The target is a DUF465 domain-containing protein from Gammaproteobacteria.

Target sequence: MLNENHAFILDFPELKLDIVQLNHDDPKFKADLQQYHQLDYDIRQLEISGSPIDDDSMHALKRQRMELKDVLHKQLIEHHEQIMH

Starting minibinder: SERAFRAFVRLVRQLIALDPADPANAAKIDELFDAAQIVVEAQRDDPHIQAVFVEIFLILLERRPPRLRSPRQRRQHREMLRLHAAVQERIANQ

Predicted complex (target, then binder):
Amino acid sequence: MLNENHAFILDFPELKLDIVQLNHDDPKFKADLQQYHQLDYDIRQLEISGSPIDDDSMHALKRQRMELKDVLHKQLIEHHEQIMH
Amino acid sequence: SERAFRAFVRLVRQLIALDPADPANAAKIDELFDAAQIVVEAQRDDPHIQAVFVEIFLILLERRPPRLRSPRQRRQHREMLRLHAAVQERIANQ
């Protein structure tokens, strides 16, 4: 699941349920969510290790995480609008 | 299983649609939480999914005004808090 540092979901049970449904039903969303979790985990491990890569490389990883979060967010909004009509 | 997953989704959608502060909904809300607890506790095969189900359950139960929470619901709340901690520990040990 997405972590609190990147506040994808807080206390909105409707959105939490939508994410679970999309992850179950939509292979593209599932793959994107898995990539987000892996990238976030990798960034956190690098930060814990004292950031052993250069600043430009770390910024590029964080940018990729942000871009993927935006993709997931758009997919989620589109799904939510389909449910609501 | 697929049936359990779909059952939980349906139960939560019904809970979201009901006003938790309206006493007229109390019996239906109690019934829905009882059913939802069974489904959440049965979701042992995937701790990540179970964690999300428990979190949704807790958020919805905690939205009820304290004066409308029965002793039964206070017990459910404690049980789900314990389950959440256990599931988080399982995830941390992966």
């Amino acid at each position: 699941m997405l972590n609190e540092n990147h506040a994808f979901i807080l206390d909105f049970p409707e959105l939490k349920l939508d994410i679970v449904q999309l992850n179950h039903d939509d292979p593209k969303f599932k793959a994107d969510l898995q990539q987000y979790h892996q990238l976030d985990y990798d960034i956190r491990q690098l930060e814990i290790s004292g950031s052993p890569i250069d600043d430009d490389s770390m910024h590029a990883l964080k940018r990729q995480r942000m871009e993927l979060k935006d993709v997931l967010h758009k997919q989620l909004i589109e799904h939510h609008e389909q449910i609501m009509h | 299983s697929e049936r359990a997953f779909r059952a939980f989704v349906r139960l939560v959608r019904q809970l979201i649609a009901l006003d938790p502060a309206d006493p007229a909904n109390a019996a239906k809300i109690d019934e829905l939480f009882d059913a939802a607890q069974i489904v959440v506790e049965a979701q042992r095969d995937d701790p990540h999914i179970q964690a999300v189900f428990v979190e949704i359950f807790l958020i919805l139960l905690e939205r009820r005004p304290p004066r409308l929470r029965s002793p039964r619901q206070r017990r459910q709340h404690r049980e789900m808090l314990r389950l959440h901690a256990a599931v988080q520990e399982r995830i941390a040990n992966q």

Every structure and outcome here is a model's prediction, not an experimental measurement.

Round 1 makes Phe5Thr in the binder's helix 1 and Ile59Tyr in helix 3. The starting design, our current lead, has no reliable docking position, so neither old residue has known contacts. The pair is predicted to compromise binding. Docking stays uncertain, leaving no structural explanation.

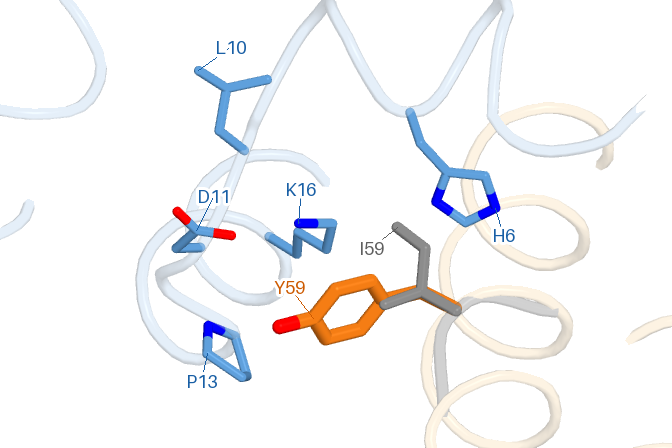
Ile59Tyr near target Pro13 and Lys16, with the old binder overlaid on the new pose (old side chain gray, new orange, target residues blue). Dashes in these pictures mark polar contacts in a single prediction; the description keeps to bonds found in a majority of the models.

Round 2 tries Arg13Gln, removing a positive charge with no known partner from helix 1. The modelled target is engaged worse than by the current lead. The charge may matter, but no trustworthy pose shows how.

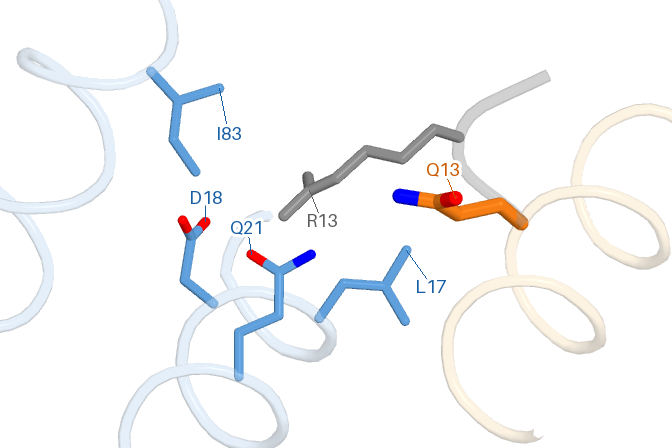
Arg13Gln near target Leu17, Asp18 and Gln21.

Round 3 combines Phe5Arg with Arg63Glu, a charge reversal in helix 3, again without contacts to go on. Against the current lead, the prediction is worse. Placement remains unresolved, and either mutation could be responsible.

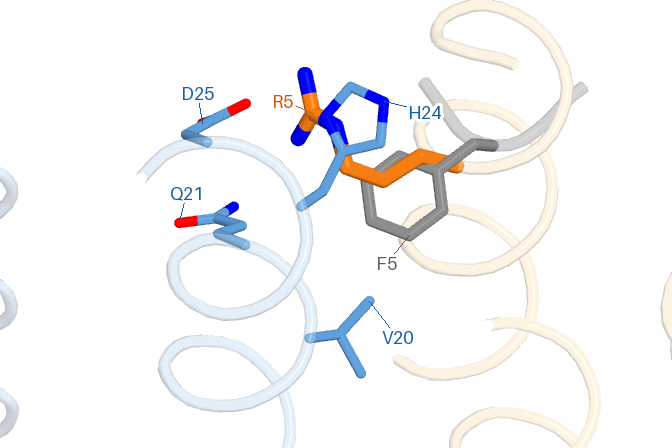
Phe5Arg near target Val20, Gln21, His24 and Asp25.

Round 4 changes that same arginine alone, with Arg63Tyr. What this does, basically, is reduce predicted binding. No clear interface emerges, though a neutral ring seems a poor substitute for the flexible, charged chain.

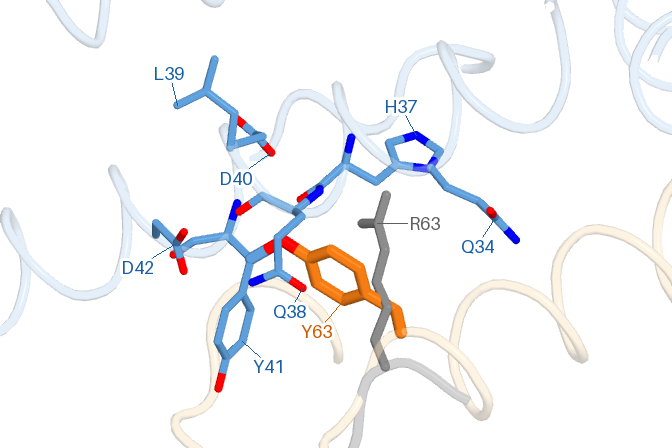
Arg63Tyr near target His37 and Tyr41, with the old binder overlaid on the new pose.

Round 5 puts Phe5Tyr and Ile16Lys into helix 1, replacing hydrophobic residues whose partners are unknown. The calculation suggests this compromises binding. Both add polarity, but the binder's position is too uncertain to blame that.

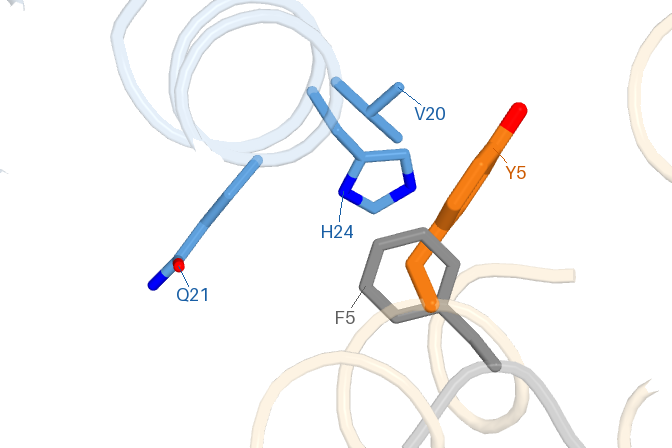
Phe5Tyr near target Val20, Gln21 and His24.

Round 6 moves a charge along that still unplaced helix with Arg13Ala and Ile16Arg. Predicted engagement falls below the current lead's. There are still no dependable contacts to explain it.

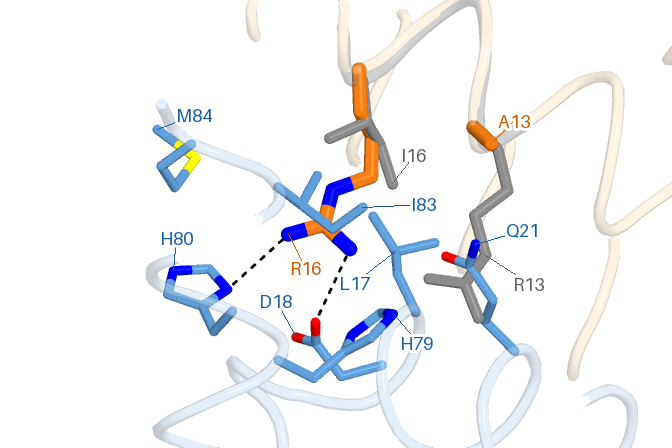
Ile16Arg and Arg13Ala near target Leu17, Asp18 and Ile83, with the old binder overlaid on the new pose.

Round 7 is Val52Ala, shrinking a helix 3 residue with no established contacts. The computed comparison comes out better, and this becomes the current lead. A credible pose appears, with Ala52 just grazing target Lys16 and Val20. Alanine suits helices better than branched valine, and its smaller size probably lets the surfaces approach.

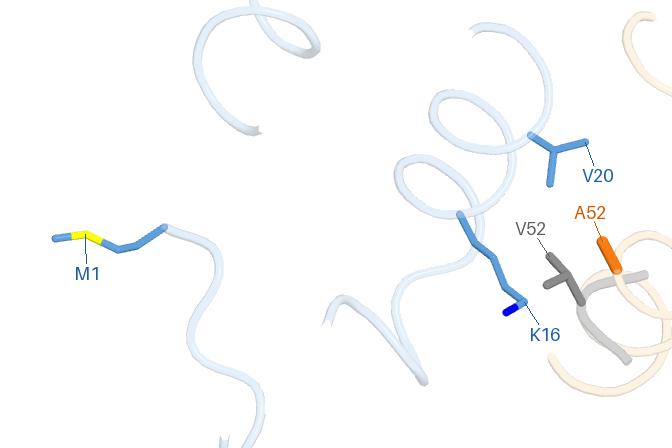
Val52Ala near target Lys16 and Val20.

Round 8 pairs Glu2Tyr with Phe53Asn. Binder Glu2 hydrogen-bonds to target His24, though close to the like-charged Asp25, while Phe53 rests against target Val20. The effect is a sharp drop in predicted binding. The pose dissolves, plausibly because a hydrogen bond and a hydrophobic contact are disturbed together.

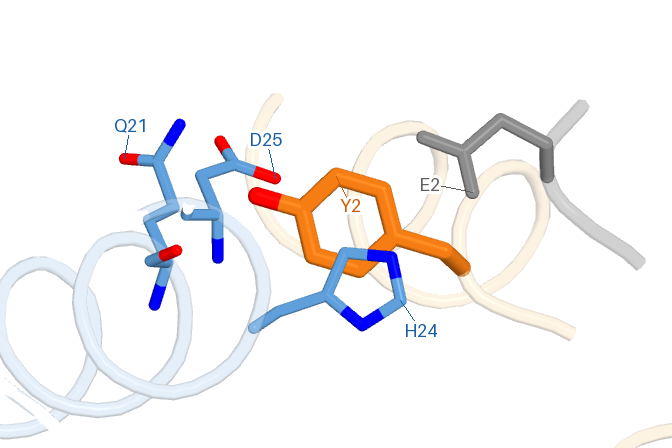
Glu2Tyr near target His24 and Asp25, with the variant overlaid on the earlier pose.

Round 9 brings Leu60His and Gln76Arg. Binder Leu60 leans on target Pro13, while Gln76, in helix 4, has no consistent partner. The model has this compromising binding. Docking turns uncertain. Polar histidine may suit the proline ring less well than leucine, though Gln76Arg could also contribute.

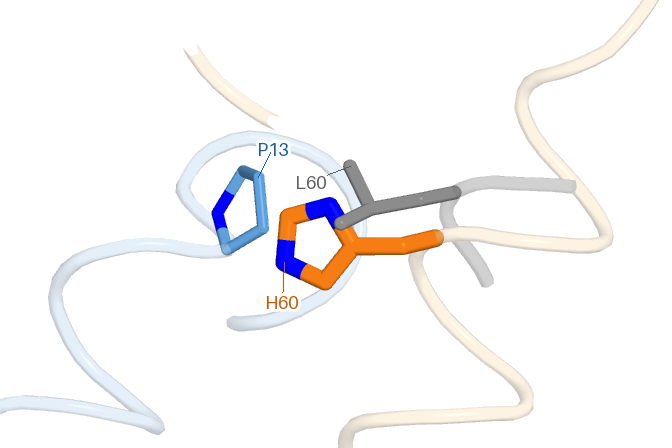
Leu60His beside target Pro13.

Round 10 tests Ile16Gln and Ile49Asn, where the isoleucines lie against target Glu14 and brush His24, respectively. The target is expected to be held less well than by the current lead. Gln16 skims target Leu17 and Met84, and Asn49 has no steady partner. Binder Arg13 gains target Ile83, but Ile59, Leu60 and Arg63 all leave Pro13, which may explain the cost.

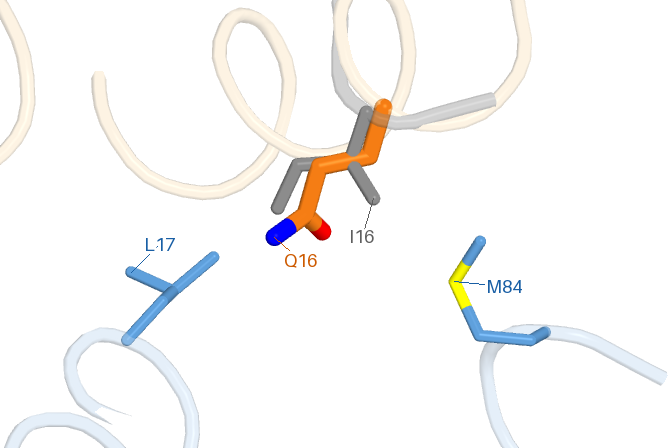
Ile16Gln near target Leu17 and Met84, with the old binder overlaid on the new pose.

Round 11 makes Phe5Val and Val12Ile. Binder Phe5 spreads across target Val20, Gln21 and His24, and Val12 meets Leu17. Versus the current lead, the prediction is far worse. No reliable pose survives. Valine probably cannot cover what the ring did, though the larger Ile12 might also crowd its site.

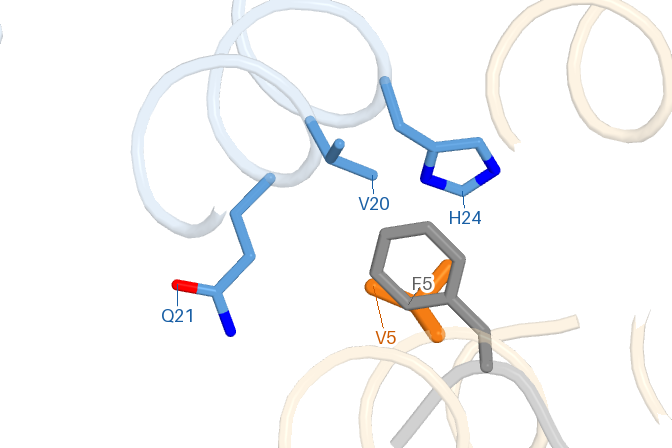
Phe5Val near target Val20, Gln21 and His24.

Round 12 is Arg63Lys, at a residue lying against target Pro13. This basically leaves predicted binding as it was, and the current lead stays. Lysine keeps the proline contact, and binder Arg13 picks up target Ile83. Another long, positive side chain apparently does the same job.

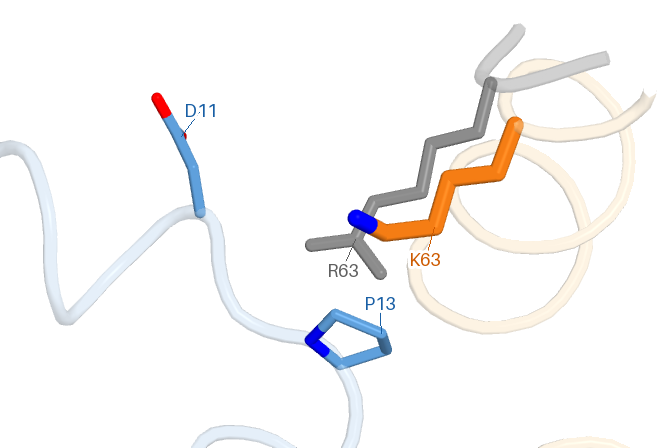
Arg63Lys near target Asp11 and Pro13.

Round 13 combines Arg6Tyr and Ile56Arg. Binder Arg6 forms a salt bridge with target Asp25, and Ile56 nestles against Lys16 and Leu17. In the model, binding is badly compromised. The binder loses its defined position. Tyrosine cannot keep the salt bridge, and Arg56 would bring positive charge beside the target's lysine, so both are suspects.

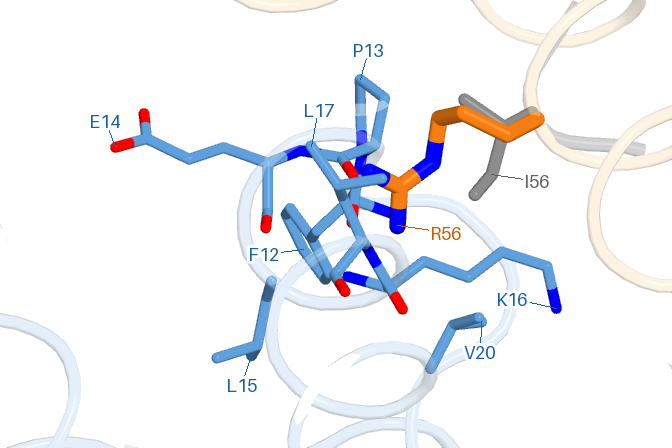
Ile56Arg near target Lys16, Leu17 and Val20, with the variant overlaid on the earlier pose.

Round 14 tries Ile49Val and Ala52Leu. Binder Ile49 lightly touches target His24, as Ala52 does Lys16 and Val20. Modelled engagement is poorer than the current lead's. The pose becomes unreliable, which fits position 52 needing to stay small, although Ala52Leu is not tested alone.

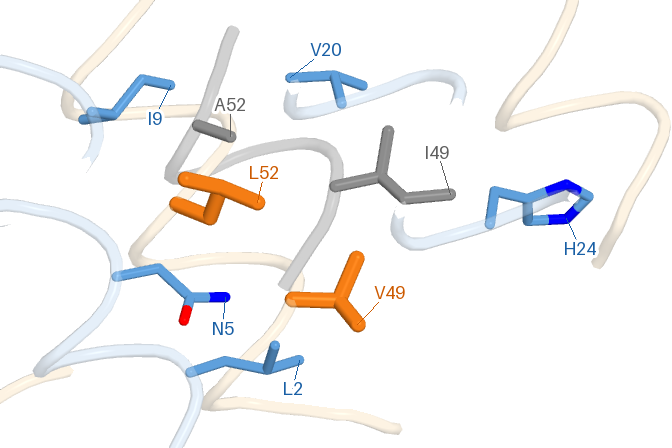
Ala52Leu and Ile49Val near target Ile9, Val20 and His24.

Round 15 returns to the arginine against target Pro13 with Arg63Leu. The computed result is far worse than the current lead. No convincing pose remains. Since lysine is tolerated and leucine and tyrosine are not, length and positive charge seem to matter more than hydrophobicity.

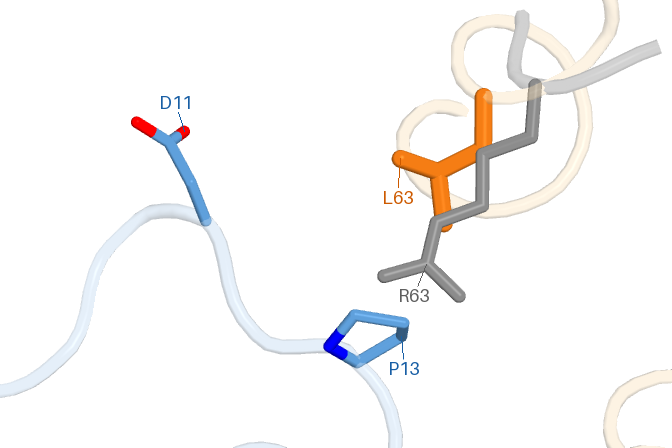
Arg63Leu near target Asp11 and Pro13, with the variant overlaid on the earlier pose.

Round 16 pairs Arg13Lys with Arg63Leu. Binder Arg13 lies along target Leu17, salt-bridges Asp18 and hydrogen-bonds to Gln21, while Arg63 meets Pro13. Together they cut predicted binding steeply. Docking is again unresolved, but Arg63Leu does that alone, so we learn little about Lys13.

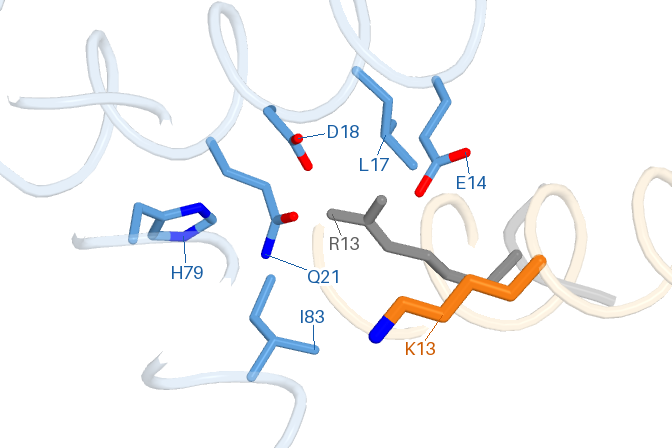
Arg13Lys near target Leu17, Asp18 and Gln21, with the variant overlaid on the earlier pose.

Round 17 makes Gln43Asn in helix 2 and Val87Ile in helix 4, neither position having a steady target contact. The prediction is a large boost in binding, and the pair joins the current lead. Asn43 only grazes target Asn23 and Ile87 has no regular partner, but the pose shifts. Binder His48 gains target His37, Ile49 gains Asn23, and Ile59 gains Lys16. Binder Glu2 escapes the repulsion from Asp25, while the Arg13 bridge to Asp18 and the Leu60 contact with Pro13 disappear. The benefit probably comes from this reseating, and neither mutation can claim it alone.

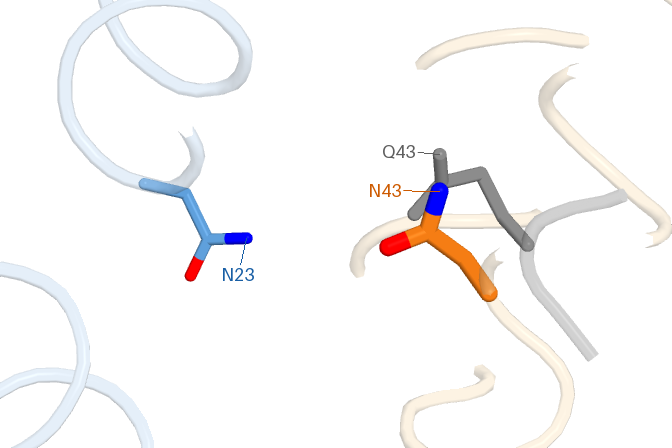
Gln43Asn near target Asn23, with the old binder overlaid on the new pose.

Round 18 tests Asp45Pro in a loop and Asn93Lys in helix 4, where the old residues brush target Gln34 and Tyr41, respectively. Predicted engagement is far weaker than the current lead's. The pose is lost. Such light contacts hardly explain that, though proline may distort the loop leading into helix 3.

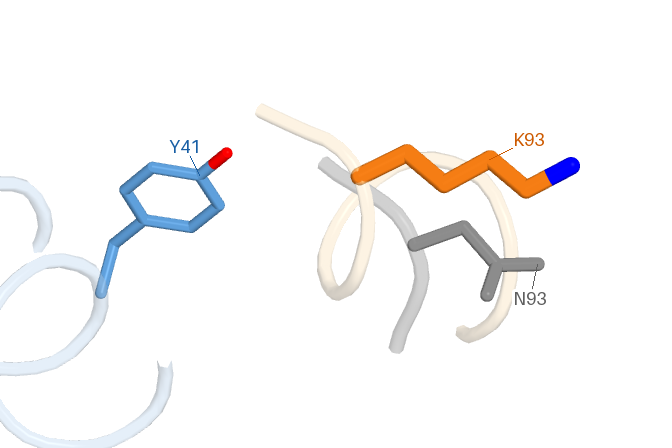
Asn93Lys beside target Tyr41.

Round 19 brings Phe53Tyr and Ile59Asn. Binder Phe53 sits on target Val20, and Ile59 against Pro13 and Lys16. The computed comparison is better, so both carry forward. Tyr53 keeps Val20, while Asn59 has no lasting contact. Binder Ile56 gains Val20 as Phe5 releases it, and Phe8 leaves target Leu17. Helix 3 may settle more favorably, but the mutations' effects cannot be separated.

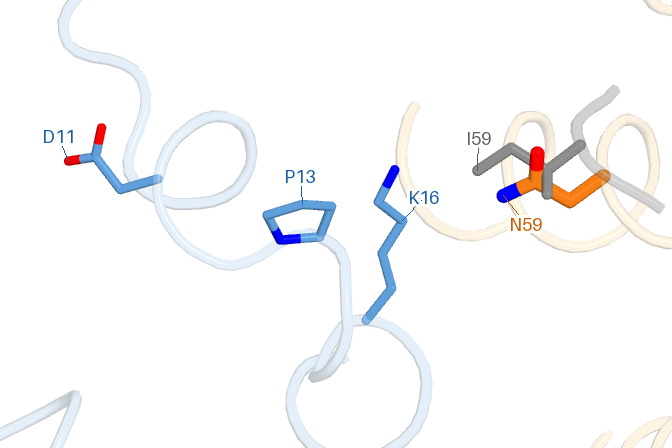
Ile59Asn near target Asp11, Pro13 and Lys16.

That design is the best overall, carrying Gln43Asn, Val52Ala, Phe53Tyr, Ile59Asn and Val87Ile. It has a confidently modelled interface and is predicted to bind far better than the start.

Final sequence: SERAFRAFVRLVRQLIALDPADPANAAKIDELFDAAQIVVEANRDDPHIQAAYVEIFLNLLERRPPRLRSPRQRRQHREMLRLHAAIQERIANQ

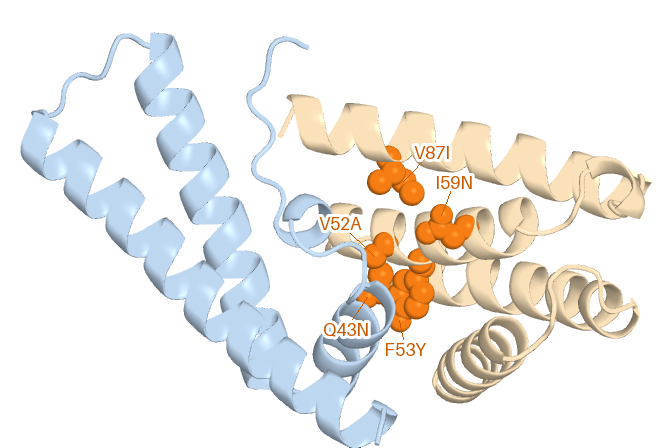
The whole final complex, target pale blue and binder pale orange, with side chains that differ from the start as orange spheres.

For this target, the predictions favor hydrophobic cover over its helical stretch around Lys16, Leu17 and Val20, supplied by binder Val12, Ile56 and an aromatic ring at 53. A small residue at 52 fits against target Ile9. Binder Phe5 covers target Gln21 and His24, Val9 adds to the Gln21 contact, and Arg13 hydrogen-bonds to Gln21 while reaching Ile83.

Around that center, the model places acidic side chains: binder Glu55 pairs with target Lys16, Asp45 with Lys30, and Glu2 hydrogen-bonds to His24. Binder His48, Ile49 and Gln94 extend the interface to target His37, Asn23 and Tyr41. Several of these positions are never mutated alone, or at all.

The clearest preferences are alanine over valine at 52, arginine over glutamine at 13, and arginine or lysine over leucine or tyrosine at 63, even though 63 is not among the final contacts. On weaker evidence from paired mutations, the predictions argue against losing the rings at 5 and 53, enlarging 52, making 16 or 56 charged, or putting proline at 45.